Reading a nanobody interface, one swap at a time

The starting design is a 123-residue nanobody that sits across strands and loops of its target, a DUF2251 domain-containing protein from the Terrabacteria group. None of these binders has been made or tested, so every structure and binding effect is a prediction.

Target sequence: MSHQEESFVVDSLSPDGKWLCVFEDDGETGYLYFCPMDTAGEMQGIADALWIYNQISPSIFECEKVHIIWSEDSLKAILIVDGEGWGMFDLSRRRKLSAPRIDNSIVSIPLETWNDGIQPQQGEPLNFEVTNE

Starting design: EVQLVESGGGLVQPGGSLRLSCAASGFTRLPYIRGWFRQAPGQEREFVALIRVFSGRTDYSDSARGRFTISRDNAKNTVYLQMNSLKPEDTGVYFCAASTTGGLRLPEDVSYWGQGTQVTVSS

Backbone model:
Amino acid sequence: MSHQEESFVVDSLSPDGKWLCVFEDDGETGYLYFCPMDTAGEMQGIADALWIYNQISPSIFECEKVHIIWSEDSLKAILIVDGEGWGMFDLSRRRKLSAPRIDNSIVSIPLETWNDGIQPQQGEPLNFEVTNE
Amino acid sequence: EVQLVESGGGLVQPGGSLRLSCAASGFTRLPYIRGWFRQAPGQEREFVALIRVFSGRTDYSDSARGRFTISRDNAKNTVYLQMNSLKPEDTGVYFCAASTTGGLRLPEDVSYWGQGTQVTVSS
């Protein structure tokens, strides 16, 4: 076996092209990152990060489908792992939310949270300012 | 067009230090891992160090660990290699490398190469 694990990475550009959302499992932890994009389509750093998990078993490489979905208005993004929501950014509510744990298992973010937005008592504030033009 | 441009190479005495830089531009796919390889005359390119662009987690070859430090400035799309306690066996051409996949420890993992910058460690 290699003494160095590979990273698992997926990303998704917002429909308006202003944001790139990136999920990375770096061999130790899983994080969802939120990155501003310039008008030329180049990433301008990392604006925020959301912890998803420390080590998981089985490995993220064993999952069938891992992807990031955006709302059509580019104001919400969610990491979907085998049909479950594991982490979410909500620009209109200015919050981010990791999926909860029950009995050491990740429990999907409910569809209601996606539809209605992250409520004020859930999750954490974004680490950056959202401006709307 | 993707460009990786190295700088900072030169001649230095044993025990000295150098800092290499690699500026990147023109990516149509996001590079997830950035790093450095080196090549002595008559040798294959060998892994030196990598950094994961998003997490910042690093890895080093055995020969680099403890002496070299890789870092990044994502706002400038630039990766640095601080090389301390240099030895004659560190002499070679240092290549900046980037990967759009999950690995960068082998030359076949590299998606894009820089042109290289010469580092010479000699009395």

Numbering is sequential along each chain and follows no antibody scheme. The binder's CDR1 lies against target Val9, Asp11, Leu20 and Met43. CDR2 covers a hydrophobic patch and the acidic Glu24, Asp26 and Glu28, while CDR3 meets the target's N-terminal loop. Each design changes the parent, meaning the best design so far.

1. Imagine a binder that differs from the parent only by Gly102→Gln in CDR3. How does its affinity compare? It is predicted to be lower. Glutamine keeps the backbone hydrogen bond with target Ser7 and adds packing against target Phe61, while binder Arg29 gains a salt bridge to target Asp11. These contacts do not explain the loss; perhaps the loop prefers glycine's flexibility.

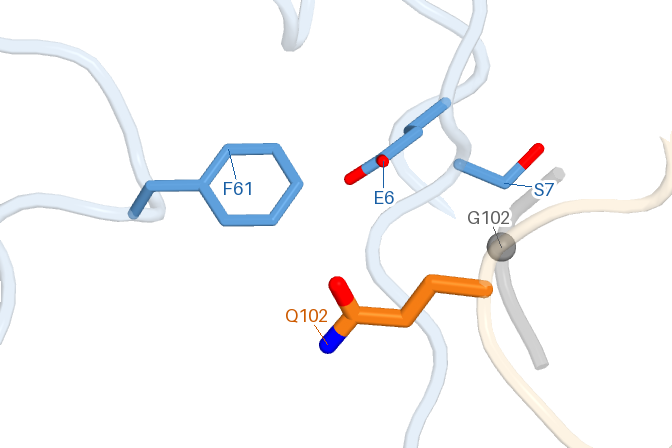
Gly102→Gln, with the old residue gray, the new one orange, and target Glu6, Ser7 and Phe61 blue. Here and below, any dashes link polar atoms that lie close in one sampled model; the text counts only contacts that most of the models share.

2. Does Arg52→Gly in CDR2 strengthen the grip? No, the predicted grip is far weaker. Arginine hydrogen-bonds to the target's Ser7 and Glu5 backbone and lies against its Glu24 and Asp26. With glycine, no reliable binding arrangement emerges, suggesting that this acidic surface needs the long, positive side chain.

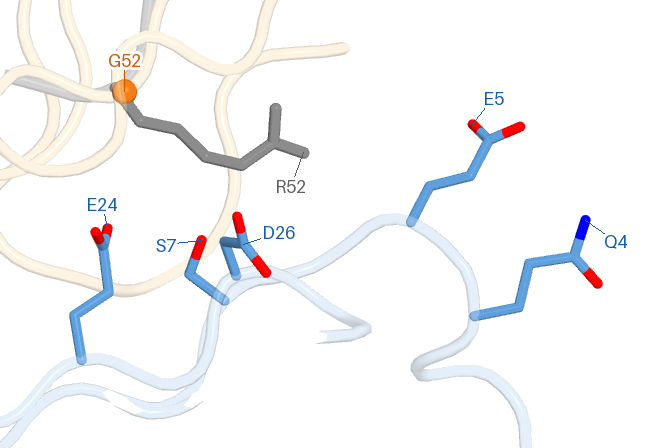
Arg52→Gly beside target Glu5, Ser7, Glu24 and Asp26.

3. How does Arg57→Ser in CDR2 affect the thermodynamic favourability of binding? Computed favourability goes down. Arginine forms salt bridges with target Asp26 and Glu28, whereas serine offers only a hydrogen bond to Asp26. The lost charge pairing is the likely cause, though binder Asp109 also comes near the similarly charged target Glu6.

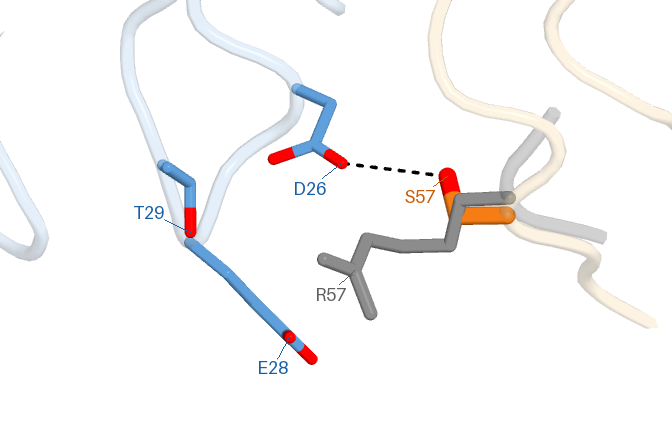
Arg57→Ser beside target Asp26, Glu28 and Thr29.

4. Suppose the only swap is Phe54→Trp in CDR2. What happens to affinity? It is predicted to fall sharply. Phenylalanine nestles among target Val22, Tyr33, Cys35, Met43 and Ile46. The tryptophan design cannot be placed on the target with confidence, possibly because its double ring is too large for this hydrophobic patch.

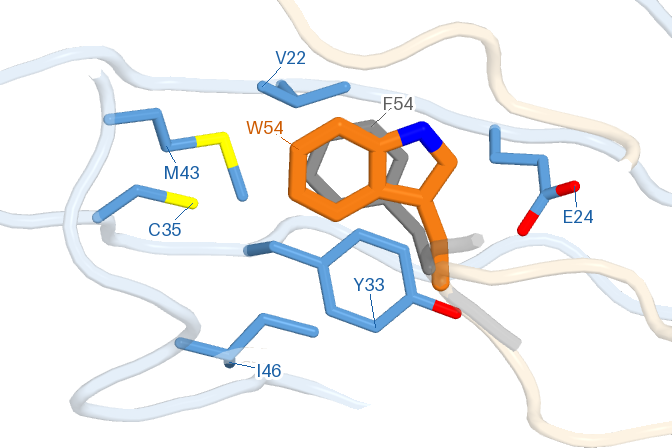
Phe54→Trp among target Val22, Tyr33, Cys35, Met43 and Ile46.

5. Does Leu30→Val in CDR1 tighten the hold? Yes, modelled binding is stronger. Both side chains rest against target Leu20 and Met43, so the contacts leave the gain unexplained. The shorter, beta-branched valine may simply fit more comfortably. The swap is carried forward.

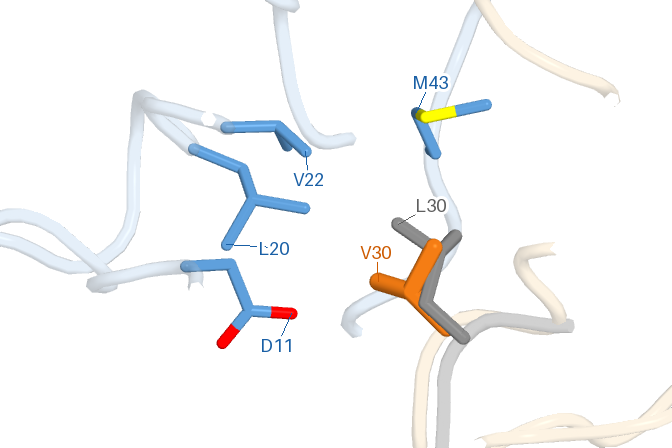
Leu30→Val beside target Asp11, Leu20, Val22 and Met43.

6. What does Phe54→Ile do to the favourability of binding? The prediction is a steep drop. Where phenylalanine fills the target's hydrophobic patch, isoleucine leaves the binder without a convincing placement. Hydrophobicity alone seems insufficient, and the ring's size and flat shape probably matter.

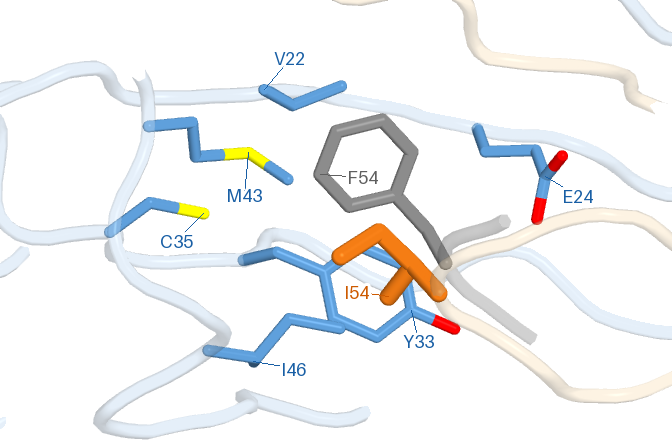
Phe54→Ile laid onto the parent's pose, with target Val22, Tyr33, Cys35, Met43 and Ile46.

7. Picture the parent with Gly103→Arg in CDR3. How does affinity compare? It is predicted to be higher. Glycine only grazes target Glu6, but arginine lies along it and forms a salt bridge. Pairing with this acidic loop residue plausibly supplies the gain, and this design becomes the parent.

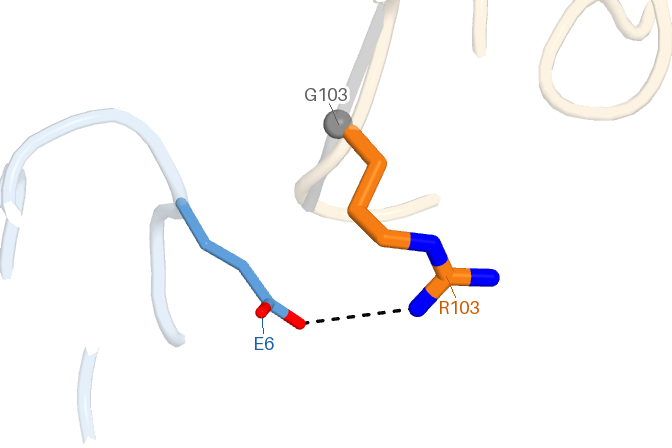
Gly103→Arg beside target Glu6.

8. Does Thr58→Pro in CDR2 strengthen the grip? No, predicted binding stays roughly where it is. Neither residue makes lasting contact with the target, and the loop apparently tolerates proline's rigidity. The parent keeps threonine.

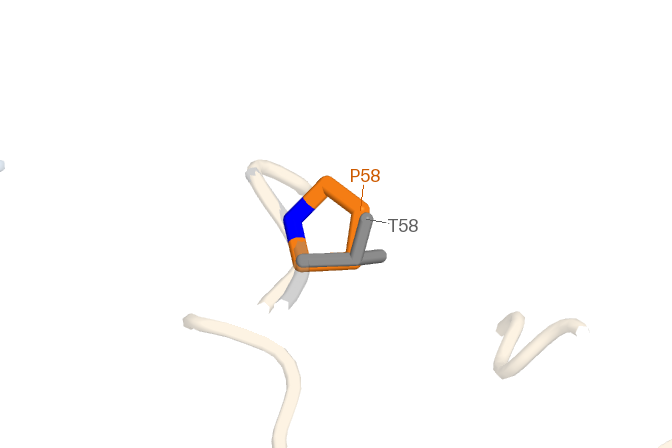
Thr58→Pro, with no target residue close enough to draw.

9. How does favourability respond to Val53→Ile in CDR2? It is computed to be about the same. Both residues merely brush target Met43 and Ile46, so the extra carbon appears to find nothing to fill. Valine stays.

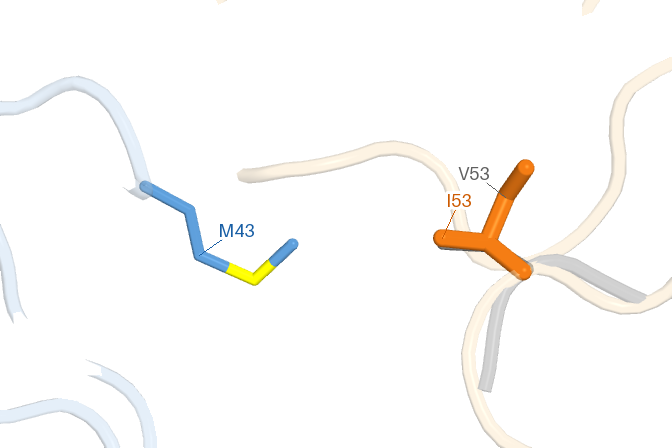
Val53→Ile beside target Met43.

10. Consider a design differing only by Arg34→Met in CDR1. Where does its affinity stand? It is expected to be comparable. Neither side chain engages the target steadily, and although binder Val30 picks up contact with target Met43, no clear benefit follows. The swap is not kept.

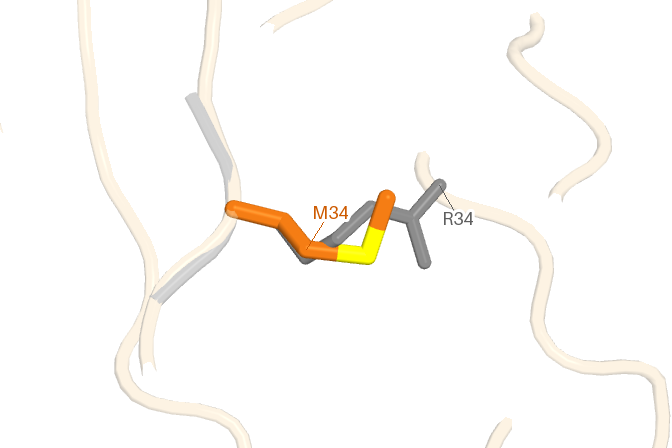
Arg34→Met, with no target residue close enough to draw.

11. Does Phe54→Gly give a firmer hold? No, the modelled hold is much weaker. The ring's hydrophobic packing vanishes, and glycine scarcely reaches target Glu24, Tyr31 and Tyr33. The binder shifts: its Val30 leaves target Leu20 for Tyr33 and Met43, and its Phe27 gains a backbone hydrogen bond to Met43. Binder Gly26 and Ser55 lose their backbone hydrogen bonds to target Glu42 and Glu24, respectively. Phenylalanine therefore seems to anchor the whole arrangement.

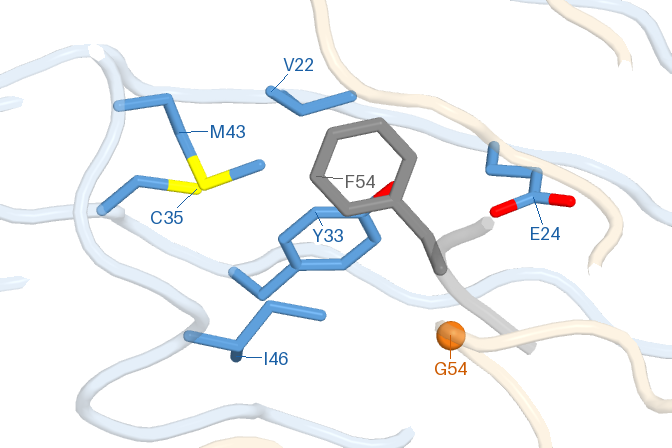
Phe54→Gly among target Val22, Glu24, Tyr33, Cys35, Met43 and Ile46.

12. How is favourability affected by Thr101→Trp in CDR3? It is predicted to change little. Threonine skims target Val9, while tryptophan settles against target Glu6, and binder Tyr32 gains contact with target Val22. However, binder Arg103 loses its packing and salt bridge with Glu6, and binder Ser55 loses a hydrogen bond to target Glu24. Gains and losses may cancel, and threonine stays.

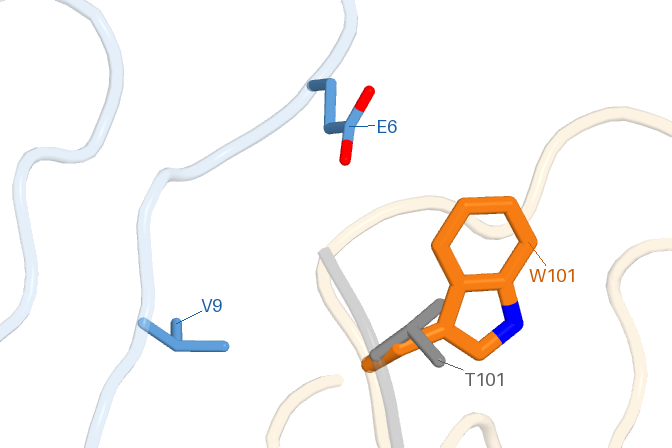
Thr101→Trp beside target Glu6 and Val9.

13. Imagine the parent with Pro31→Ile in CDR1. How does affinity compare? Computed affinity is higher. Neither residue touches the target consistently, but the neighbours gain packing: binder Val30 against target Asp11, and binder Tyr32 against target Val22. Replacing proline may let the loop settle closer to the strands. This design becomes the parent.

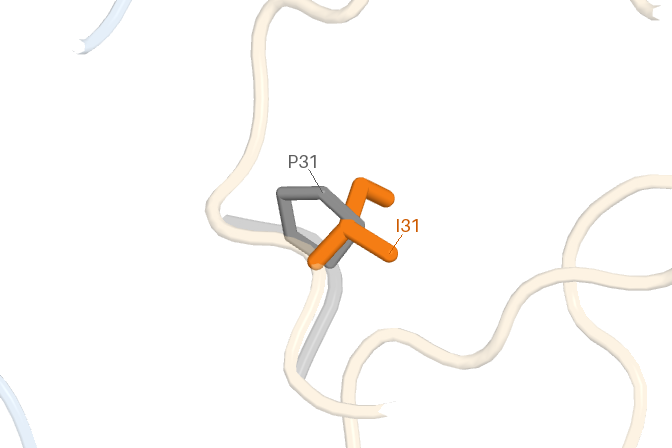
Pro31→Ile, with no target residue close enough to draw.

14. Does Ser55→Asn in CDR2 strengthen the grip? No, it is predicted to weaken it. Serine hydrogen-bonds to target Glu24 and Asp26, and its backbone also bonds to Glu24. Asparagine retains only the Asp26 bond, and binder Arg52 stops resting against Asp26. A small hydroxyl seems better suited to these acids.

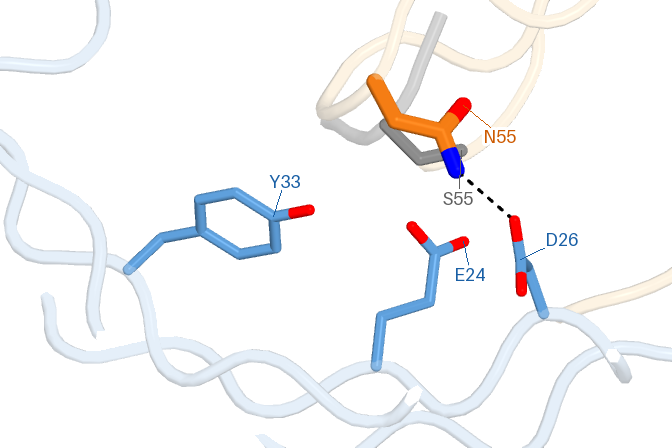
Ser55→Asn beside target Glu24, Asp26 and Tyr33.

15. What does Val53→Thr do to favourability? It is essentially unaffected in the prediction. Threonine is more polar than valine but similarly shaped, and keeps the same glancing contact with target Met43 and Ile46. Binder Tyr32 loses its contact with target Val22 at no evident cost. Valine stays.

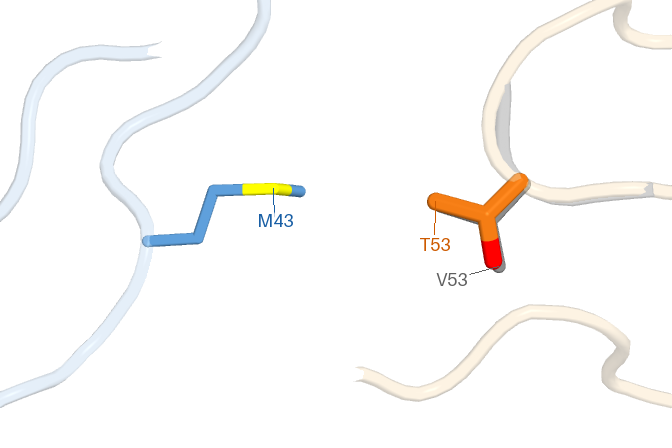
Val53→Thr beside target Met43.

16. Suppose the only swap is Ser55→His. How does affinity compare? It is predicted to be lower. Histidine keeps the hydrogen bonds to target Glu24, trades the one to Asp26 for bonds to target Thr29 and Tyr33, and packs more widely, reaching target Tyr31. Yet, as with asparagine, binder Arg52 loses its contact with Asp26. A larger residue may crowd this site despite touching more of it.

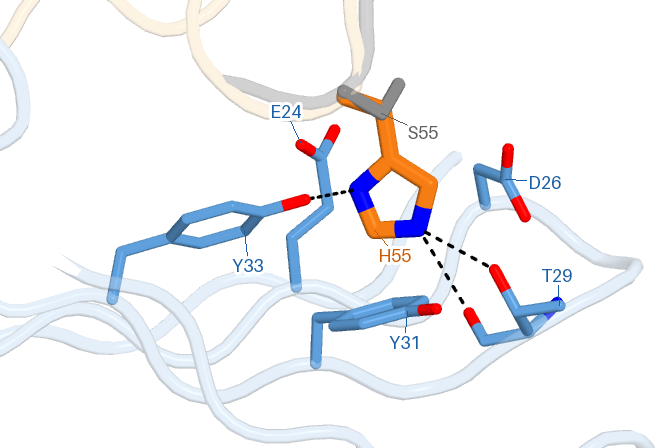
Ser55→His among target Glu24, Asp26, Thr29, Tyr31 and Tyr33.

17. Does Arg105→Lys in CDR3 tighten the hold? No, modelled binding stays about level. Arginine leans on target Gln4, whereas lysine keeps the charge but makes no stable contact, suggesting that this packing contributes little. The parent keeps arginine.

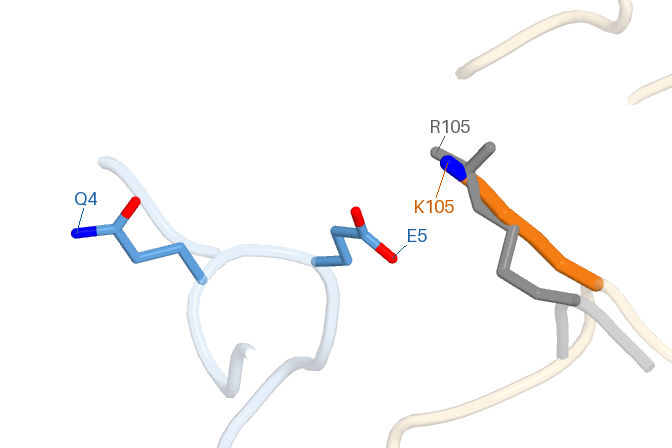
Arg105→Lys beside target Gln4 and Glu5.

The best design in the series carries Leu30→Val/Pro31→Ile/Gly103→Arg. It is predicted to bind far better than the start, with a confidently modelled interface.

Final design: EVQLVESGGGLVQPGGSLRLSCAASGFTRVIYIRGWFRQAPGQEREFVALIRVFSGRTDYSDSARGRFTISRDNAKNTVYLQMNSLKPEDTGVYFCAASTTGRLRLPEDVSYWGQGTQVTVSS

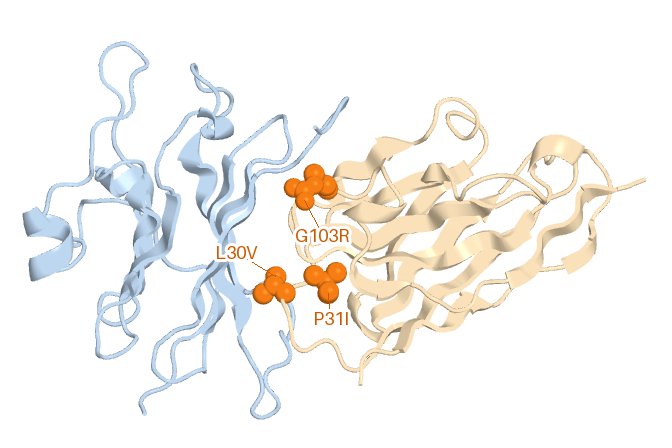
The final complex, with the target pale blue, the binder pale orange, and side chains that differ from the start as orange spheres.

Against this target, the predictions favour a well-fitted hydrophobic anchor flanked by partners for acidic residues. In CDR2, that means phenylalanine at 54 for the patch formed by target Val22, Tyr33, Cys35, Met43 and Ile46. It also means a small serine at 55 for target Glu24 and Asp26, arginine at 52 for target Ser7 and Asp26, and arginine at 57 for target Asp26 and Glu28. In CDR3, they favour glycine at 102, bonded through its backbone to target Ser7, and arginine at 103, paired with target Glu6. In CDR1, they favour compact valine at 30 and isoleucine over proline at 31, beside binder Tyr32, which meets target Val9, Asp11 and Val22.

Binder positions 34, 53, 58, 101 and 105 tolerate the swaps tried without clear gain. The predictions argue against resizing the anchor at 54, enlarging 55 or 102, or stripping the long, positive side chains from 52 and 57.